The target was an Hpt domain-containing protein from Eubacteriales. Its binding site lay along two helical stretches, where aromatic and aliphatic side chains sat among several acidic ones.

Target sequence: MTIKQCYQAMGADFEEIFQRIPSEAMIRKFAVKFPEDKSFAELTKALEQGDVETAFRAAHTIKGLCLTLGFSHLTAPASELTELLRAGRLDGSEALYDQLAQAYNRTVELLRAVD

The starting binder was a nanobody: EVQLLESGGGEVQPGGSLRLSCAASGFTFEWRSMSWYRQAPGKQREWVSTIRYSGETIYAESVKGRFTISRDNAKNTLYLQMSSLRAEDTAVYYCARKKLGSKDVEDPESYDVWGQGTLVTVKP

Co-folded model of the target and the binder:
């Protein structure tokens, strides 16, 4: 599938990122590297360990990366989780984490199908 | 809704084998650590084994070398392969999802979702 089709399938706005990076080839180059970023695995590890400060930094990095790539479907749950963790809280993080994890898995699966 | 459903229990002779399955739904199974517990009649629930989201496995000393925990993330399924079964392995077996932030895999309070269990009976 093309990177434009991939954005459509994940529920992201390809035209938004194209206005900022007016090259489909460049968007594809950056987007297909998203599965290689370790921030989600770091978030998972930090949450498993109850390390709220490290989890906050990982969630904040994920939010920033998703904003840059126009992955709006990930930005919303990442933002909510980031704010919860900024406040030093684990209560309520499981539901937000599960939402983010589901969207993350779908996004990675789609990006790996890009030609 | 988050659900765990065990299956594969039954009667077996001493020295026999069984494979338990736990079907998970309603959450992203791949990223969660999972455990097997068991409860014999009149006993407290006892930790058997854990498999972490990373794939790392940990076993109770009483089952080490006889039981193998595994997972199939594509099928959202947790497994327990049991071999060299003994009478003391007779119990209801439960799968459980570990809470984020809980560190003690042997503490039942570290788990937020439990299945209803499957009975394993090893004949005397």
């Amino acid at each position: 599938m093309t990177i434009k089709q991939c954005y459509q399938a994940m529920g992201a706005d390809f035209e938004e990122i194209f206005q900022r990076i007016p090259s489909e080839a460049m968007i594809r180059k950056f987007a297909v590297k998203f599965p290689e970023d370790k921030s989600f695995a770091e978030l998972t590890k930090a949450l498993e360990q109850g390390d709220v400060e490290t989890a906050f930094r990982a969630a904040h990095t994920i939010k920033g990366l998703c904003l840059t790539l126009g992955f709006s479907h990930l930005t919303a749950p990442a933002s909510e989780l980031t704010e919860l963790l900024r406040a030093g809280r684990l209560d309520g993080s499981e539901a937000l984490y599960d939402q983010l994890a589901q969207a993350y898995n779908r996004t990675v699966e789609l990006l790996r199908a890009v030609d | 809704e988050v659900q765990l459903l065990e299956s594969g229990g039954g009667e077996v002779q001493p020295g026999g084998s069984l494979r338990l399955s736990c079907a998970a739904s309603g959450f992203t199974f791949e990223w969660r650590s999972m455990s097997w517990y068991r409860q014999a009649p009149g006993k407290q629930r006892e930790w058997v084994s854990t498999i972490r989201y990373s794939g790392e496995t940990i076993y109770a000393e009483s089952v080490k070398g006889r039981f193998t925990i595994s997972r199939d993330n594509a099928k959202n399924t947790l497994y327990l392969q049991m071999s060299s079964l003994r009478a003391e392995d007779t119990a209801v077996y439960y799968c459980a999802r570990k809470k984020l932030g809980s560190k003690d895999v042997e503490d039942p309070e570290s788990y937020d979702v439990w299945g209803q269990g499957t009975l394993v009976t090893v004949k005397p």

Every structure and effect described here came from computed predictions of the interface, with nothing measured. Each step made substitutions in the binder, starting from the best design so far, the current lead, and was judged against it.

The first step changed Thr28 to His in CDR1 and Lys99 to His in CDR3. Thr28 had rested on target Ala101, while Lys99 only grazed target Glu94. Predicted affinity decreased sharply. The variant could not be placed reliably on the target, so no contacts explained the loss.

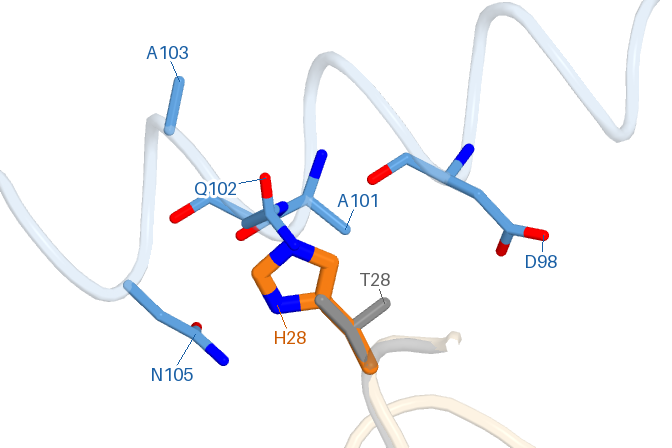
Thr28 to His, overlaid on the earlier pose near target Ala101, Gln102 and Asn105, with the old side chain gray, the new one orange and target residues blue. Dashes in these pictures mark polar contacts in a single prediction; the text counts only contacts that most of the models share.

Next came Thr28 to Val and Trp31 to His. Thr28 had touched target Ala101, and Trp31 had covered target Phe40, Thr44 and Tyr97 while hydrogen bonding to Asn105. The pair was expected to reduce affinity. No dependable pose emerged, though a smaller, more polar ring may have suited that aromatic patch poorly.

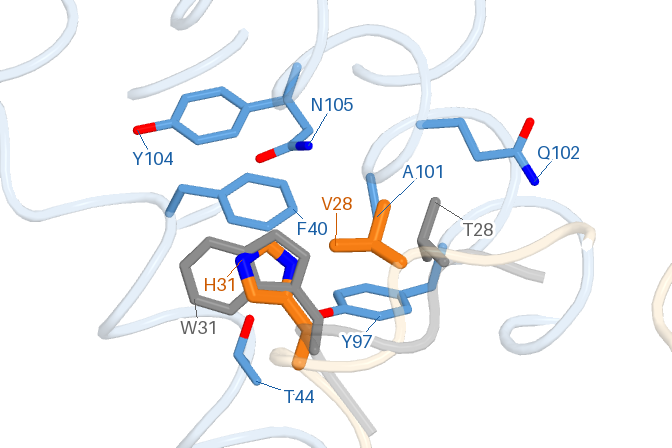
Trp31 to His and Thr28 to Val, with target Phe40, Thr44, Tyr97 and Ala101.

The third step combined Arg32 to Lys, Tyr53 to Leu and Gly101 to Asp. On the target, Arg32 had formed salt bridges with Glu94 and Asp98, Tyr53 had lain against Thr44, Lys45 and Glu48, and Gly101 had shared a backbone hydrogen bond with Leu47. The predicted effect was strongly negative. With the pose uncertain, the cause could not be assigned.

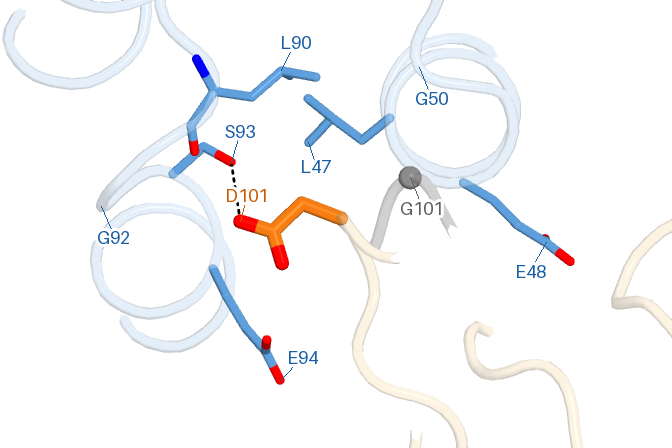
Gly101 to Asp, near target Leu47, Glu48 and Glu94.

Trp31 to Ser and Lys99 to Glu altered the ring over target Phe40 and Tyr97 and the light contact with target Glu94. This variant was expected to be a much weaker binder. It had no trustworthy pose, but serine plausibly left the patch uncovered, and glutamate may have been repelled by the acidic surface.

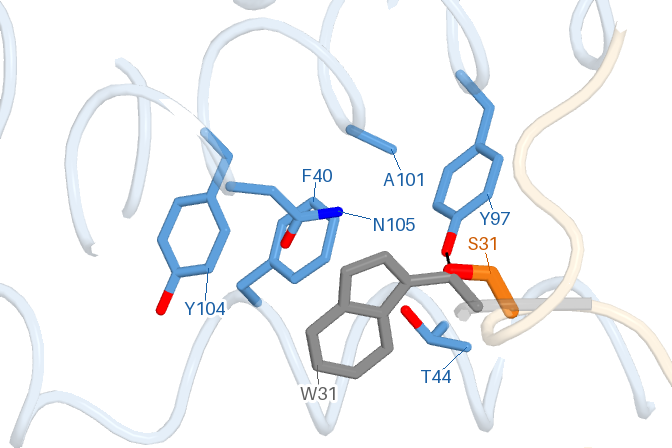
Trp31 to Ser, facing target Phe40, Thr44 and Tyr97.

The fifth step changed Trp31 to Phe, over the same patch, and Leu100 to Phe, where leucine had sat among target Leu47, Glu48, Glu94 and Tyr97. Predicted affinity increased, and both substitutions entered the current lead. Phe31 contacted target Phe40, Tyr97, Ala101 and Asn105, while Phe100 kept leucine's neighbours and reached target Ser93. Binder Gly101 gained a backbone hydrogen bond to target Glu48. Better packing may have outweighed the hydrogen bonds to target Asn105 that binder positions 30 and 31 gave up.

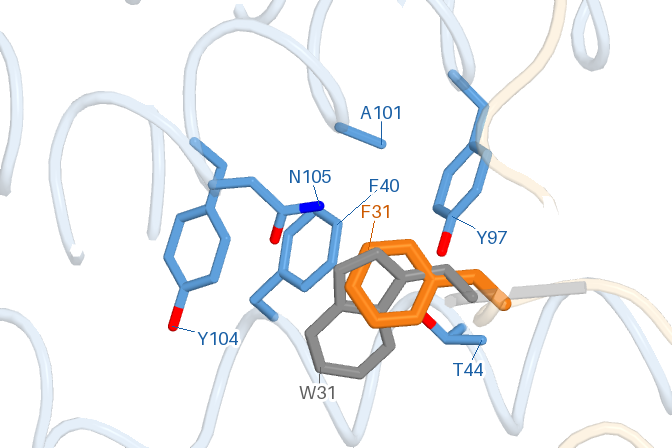
Trp31 to Phe, among target Phe40, Tyr97, Ala101 and Asn105.

Thr28 to Val, beside target Ala101, was then paired with Phe100 to Leu, removing the ring that reached target Ser93. Predicted affinity decreased greatly. Val28 added target Gln102 and binder Arg32 paired with target Glu94, but Leu100 fell short of Ser93. Binder Phe31 also lost target Asn105, and binder Gly101 its bond to target Glu48. The smaller residue at 100 may have seated CDR3 less well.

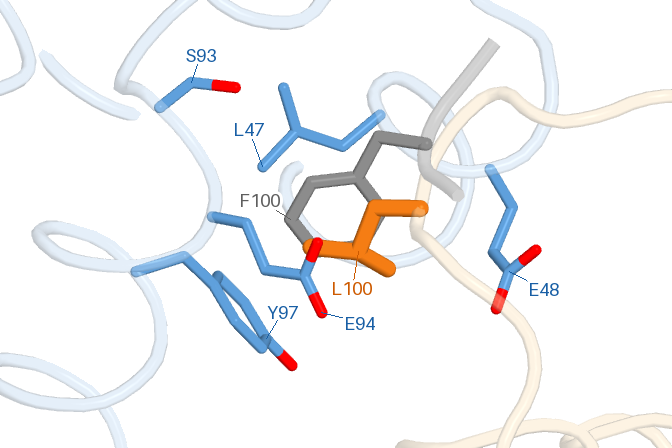
Phe100 to Leu, with target Leu47, Ser93 and Tyr97.

The seventh step made Thr28 to Val, Ser54 to Asp and Asp112 to Ser. Thr28 had touched target Ala101, Ser54 had no regular partner, and Asp112 had sat near the like charge of target Glu94. The combination was expected to enhance affinity and became the current lead. Val28 stayed on Ala101 and Asp54 found no partner, whereas Ser112 hydrogen bonded to Glu94, which also gained salt bridges from binder Arg32 and Arg97. Relief of charge repulsion was the likeliest reason, though it was not isolated.

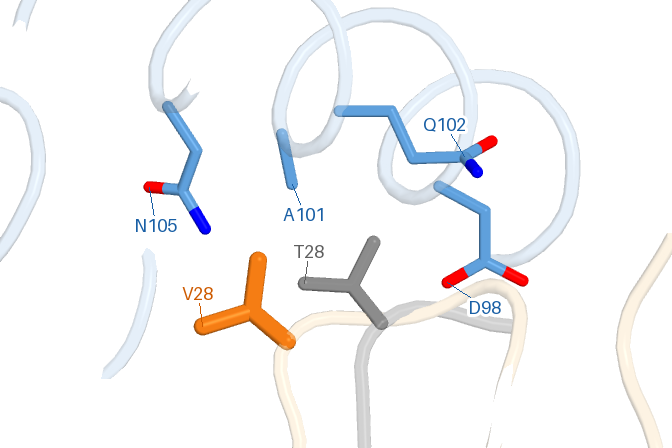
Thr28 to Val, beside target Ala101 and Gln102.

Gly26 to Ala, Arg32 to Glu and Arg97 to Glu followed. Gly26 had brushed target Asp98 and Gln102, and the arginines between them had paired with target Glu48, Glu94 and Asp98. A far weaker binder was expected. No reliable pose was found, probably because two reversed charges now faced that acidic cluster.

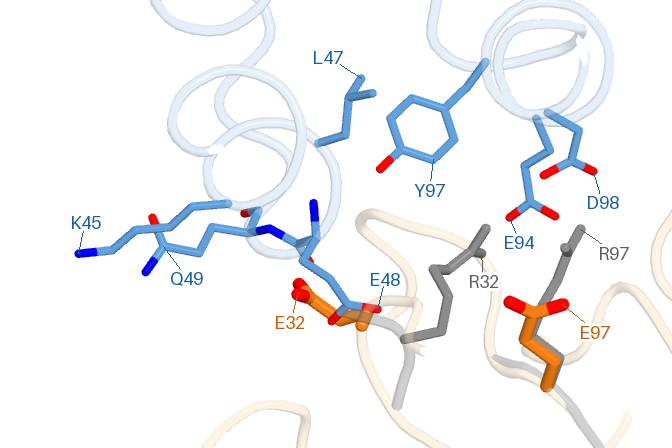
Arg32 to Glu and Arg97 to Glu, overlaid on the earlier pose near target Glu48, Glu94 and Asp98.

The ninth step changed Ser33 to Asp, Phe100 to Leu and Ser112 to Gly. The serines had hydrogen bonded to target Glu48 and Glu94 respectively, and Phe100 had nestled by target Leu47 and Tyr97. The predicted effect was large and negative. Asp33 put a like charge beside Glu48, Leu100 lost Leu47, Gly112 made no lasting contact, and binder Gly101 lost its bond to Glu48. Repulsion and poorer packing probably both contributed.

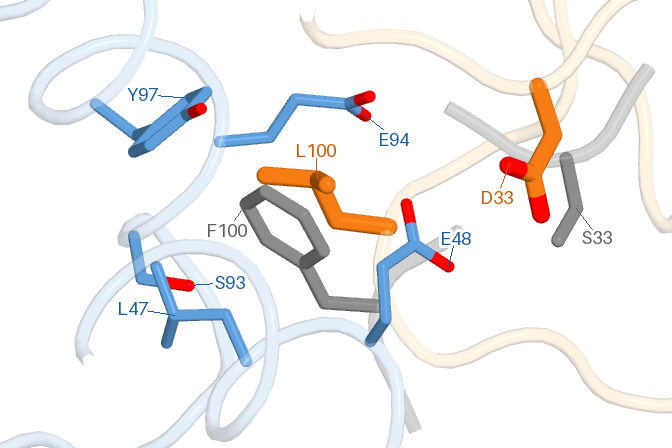
Phe100 to Leu and Ser33 to Asp, with target Leu47, Glu48 and Tyr97.

Arg32 to Lys, Ser33 to Thr and Ser112 to Asp changed three polar partners of target Glu48 and Glu94. Predicted affinity decreased. Lys32 met target Tyr97 and Asp98 in place of the two glutamates, while Thr33 kept one hydrogen bond to Glu48. Asp112 again faced Glu94, which lost its salt bridge to binder Arg97. Lysine apparently could not span the acids as arginine's broad guanidinium group had, and renewed repulsion may have added to the cost.

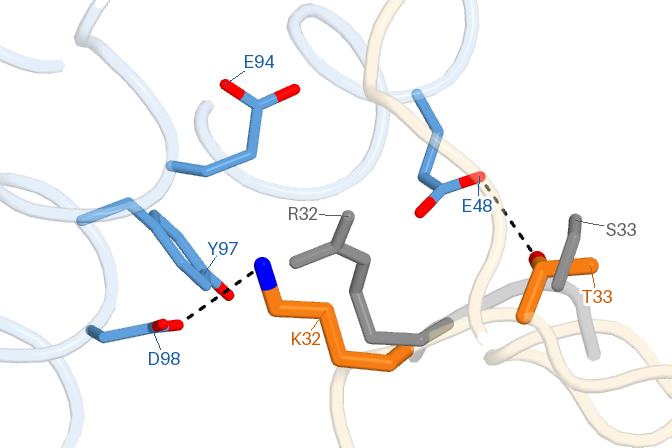
Arg32 to Lys and Ser33 to Thr, near target Glu48, Glu94 and Asp98.

The next step brought Phe31 to Leu, Arg32 to Tyr and Arg97 to Asn. In the current lead, Phe31 had leaned on target Thr44 and the arginines had engaged the acidic cluster. These changes were expected to reduce affinity markedly. The pose was unresolved, but the loss of two positive charges was a plausible cause.

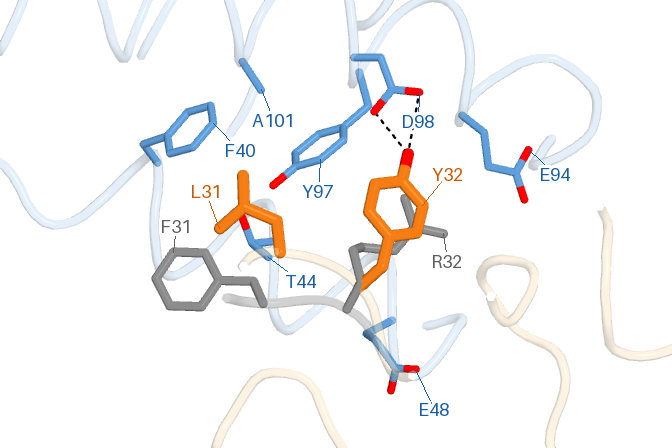
Arg32 to Tyr and Phe31 to Leu, with target Thr44, Glu48 and Glu94.

Val28 to Ala and Arg32 to Phe altered the contact with target Ala101 and the salt bridges to target Glu48 and Glu94. Predicted affinity decreased steeply. Ala28 hardly reached the target, and Phe32 lay against target Tyr97. Glu94 also lost its bonds to binder Arg97 and Ser112, suggesting that aromatic packing could not replace the polar network.

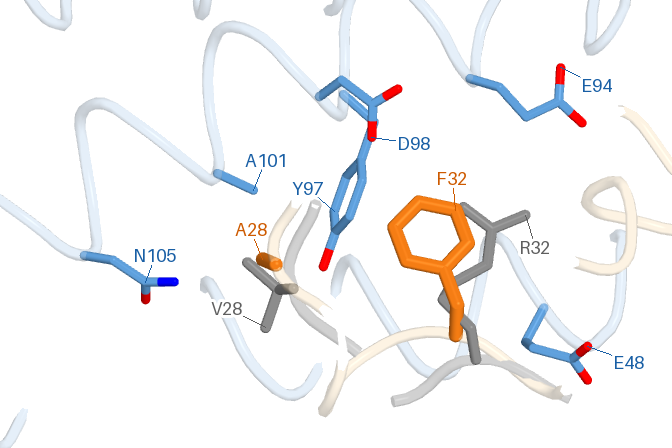
Arg32 to Phe and Val28 to Ala, near target Glu94, Tyr97 and Ala101.

The thirteenth step combined Phe31 to Leu, Ser33 to Thr and Ser112 to Asp, whose original residues had touched target Thr44, Glu48 and Glu94 respectively. The variant was expected to be a much weaker binder. Leu31 met target Ala41 and Thr44, and Thr33 retained both bonds to Glu48, but binder Gly101 lost its own. That loss and the like charge returning beside Glu94 may have been responsible.

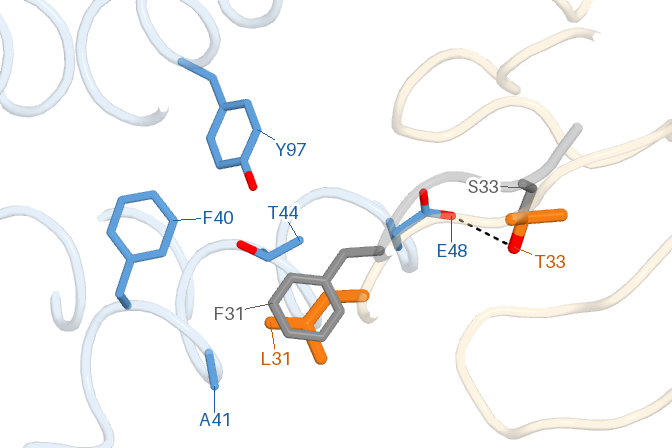
Phe31 to Leu and Ser33 to Thr, with target Ala41, Thr44 and Glu48.

Arg97 to Tyr was then joined by Gly101 to Tyr. Arg97 had bridged target Glu94 and Asp98, and Gly101 had bonded to the backbones of target Leu47 and Glu48. The predicted effect was heavily negative. The tyrosine at 97 offered only a hydrogen bond to Asp98, and the one at 101 kept only the Glu48 bond. Binder Lys103 also lost its bond to the backbone of target Gln49. Lost charge and added bulk at a close backbone approach were likely reasons.

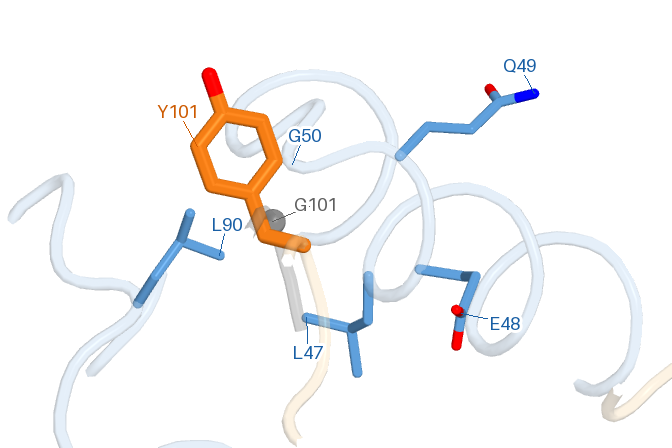
Gly101 to Tyr, beside target Leu47, Glu48 and Gln49.

Phe29 to Leu and Met34 to Val changed two CDR1 residues that had made no consistent target contact. Predicted affinity increased greatly, making this the current lead. Neither new residue engaged the target, but binder Val28, Phe31 and Arg32 gained packing against target Asn105, Tyr104 and Tyr97 respectively, while binder Ser112 lost its bond to target Glu94. Positions 29 and 34 usually point into a nanobody's core, so smaller side chains may have let the loop settle more favorably.

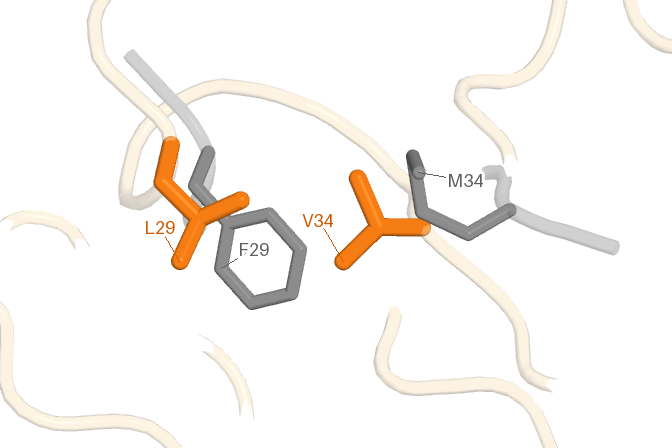
Phe29 to Leu and Met34 to Val, with no target residue close enough to be drawn.

Another step made Phe31 to Leu, Phe100 to Leu and Asp107 to Asn. Phe31 had contacted target Phe40, Ala101, Tyr104 and Asn105, Phe100 had reached as far as target Leu90, and Asp107 had no stable partner. These were expected to reduce affinity. Leu31 merely skimmed the surface, Leu100 lost Leu90, and Asn107 remained unengaged. Leucine probably filled these spaces less completely than the rings.

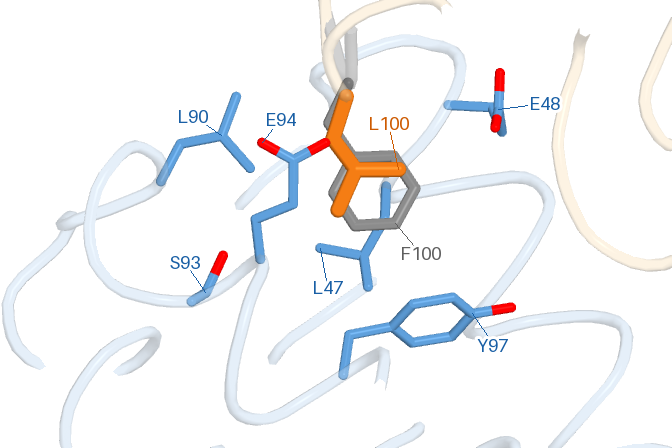
Phe100 to Leu, among target Leu47, Leu90 and Tyr97.

The best design overall came from the fifteenth step and carried Thr28 to Val, Phe29 to Leu, Trp31 to Phe, Met34 to Val, Ser54 to Asp, Leu100 to Phe and Asp112 to Ser. Its interface was confidently modelled, and it was expected to be a much stronger binder than the start.

Its sequence was: EVQLLESGGGEVQPGGSLRLSCAASGFVLEFRSVSWYRQAPGKQREWVSTIRYDGETIYAESVKGRFTISRDNAKNTLYLQMSSLRAEDTAVYYCARKKFGSKDVEDPESYSVWGQGTLVTVKP

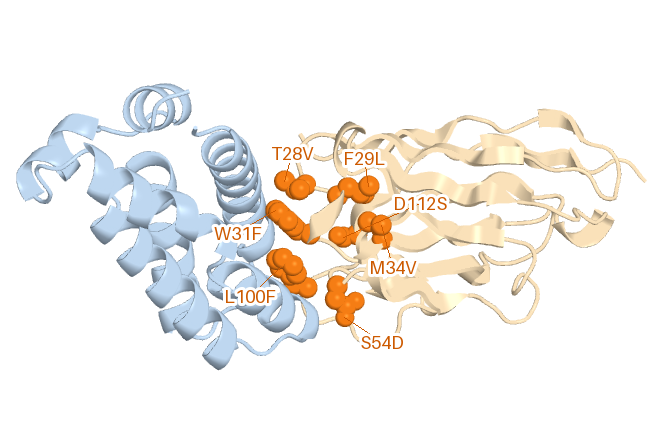
The final complex, with the target pale blue, the binder pale orange and side chains that differ from the start as orange spheres.

Because substitutions always came in groups, preferences at single positions remained inferences. The predictions favored phenylalanine at binder positions 31 and 100, one against target Phe40 and Tyr104, the other among target Leu47, Leu90 and Tyr97. They favored arginine at binder positions 32 and 97 to meet target Glu48, Glu94 and Asp98, with binder Ser33, Tyr53 and Lys98 also holding Glu48. Binder Gly101 suited the backbone pairing with target Leu47 and Glu48, and smaller hydrophobic residues at binder positions 29 and 34 appeared to improve the fit of CDR1. The predictions disfavored designs that replaced either arginine, set acidic side chains beside the target's acids, traded either phenylalanine for leucine, or added a side chain at binder position 101.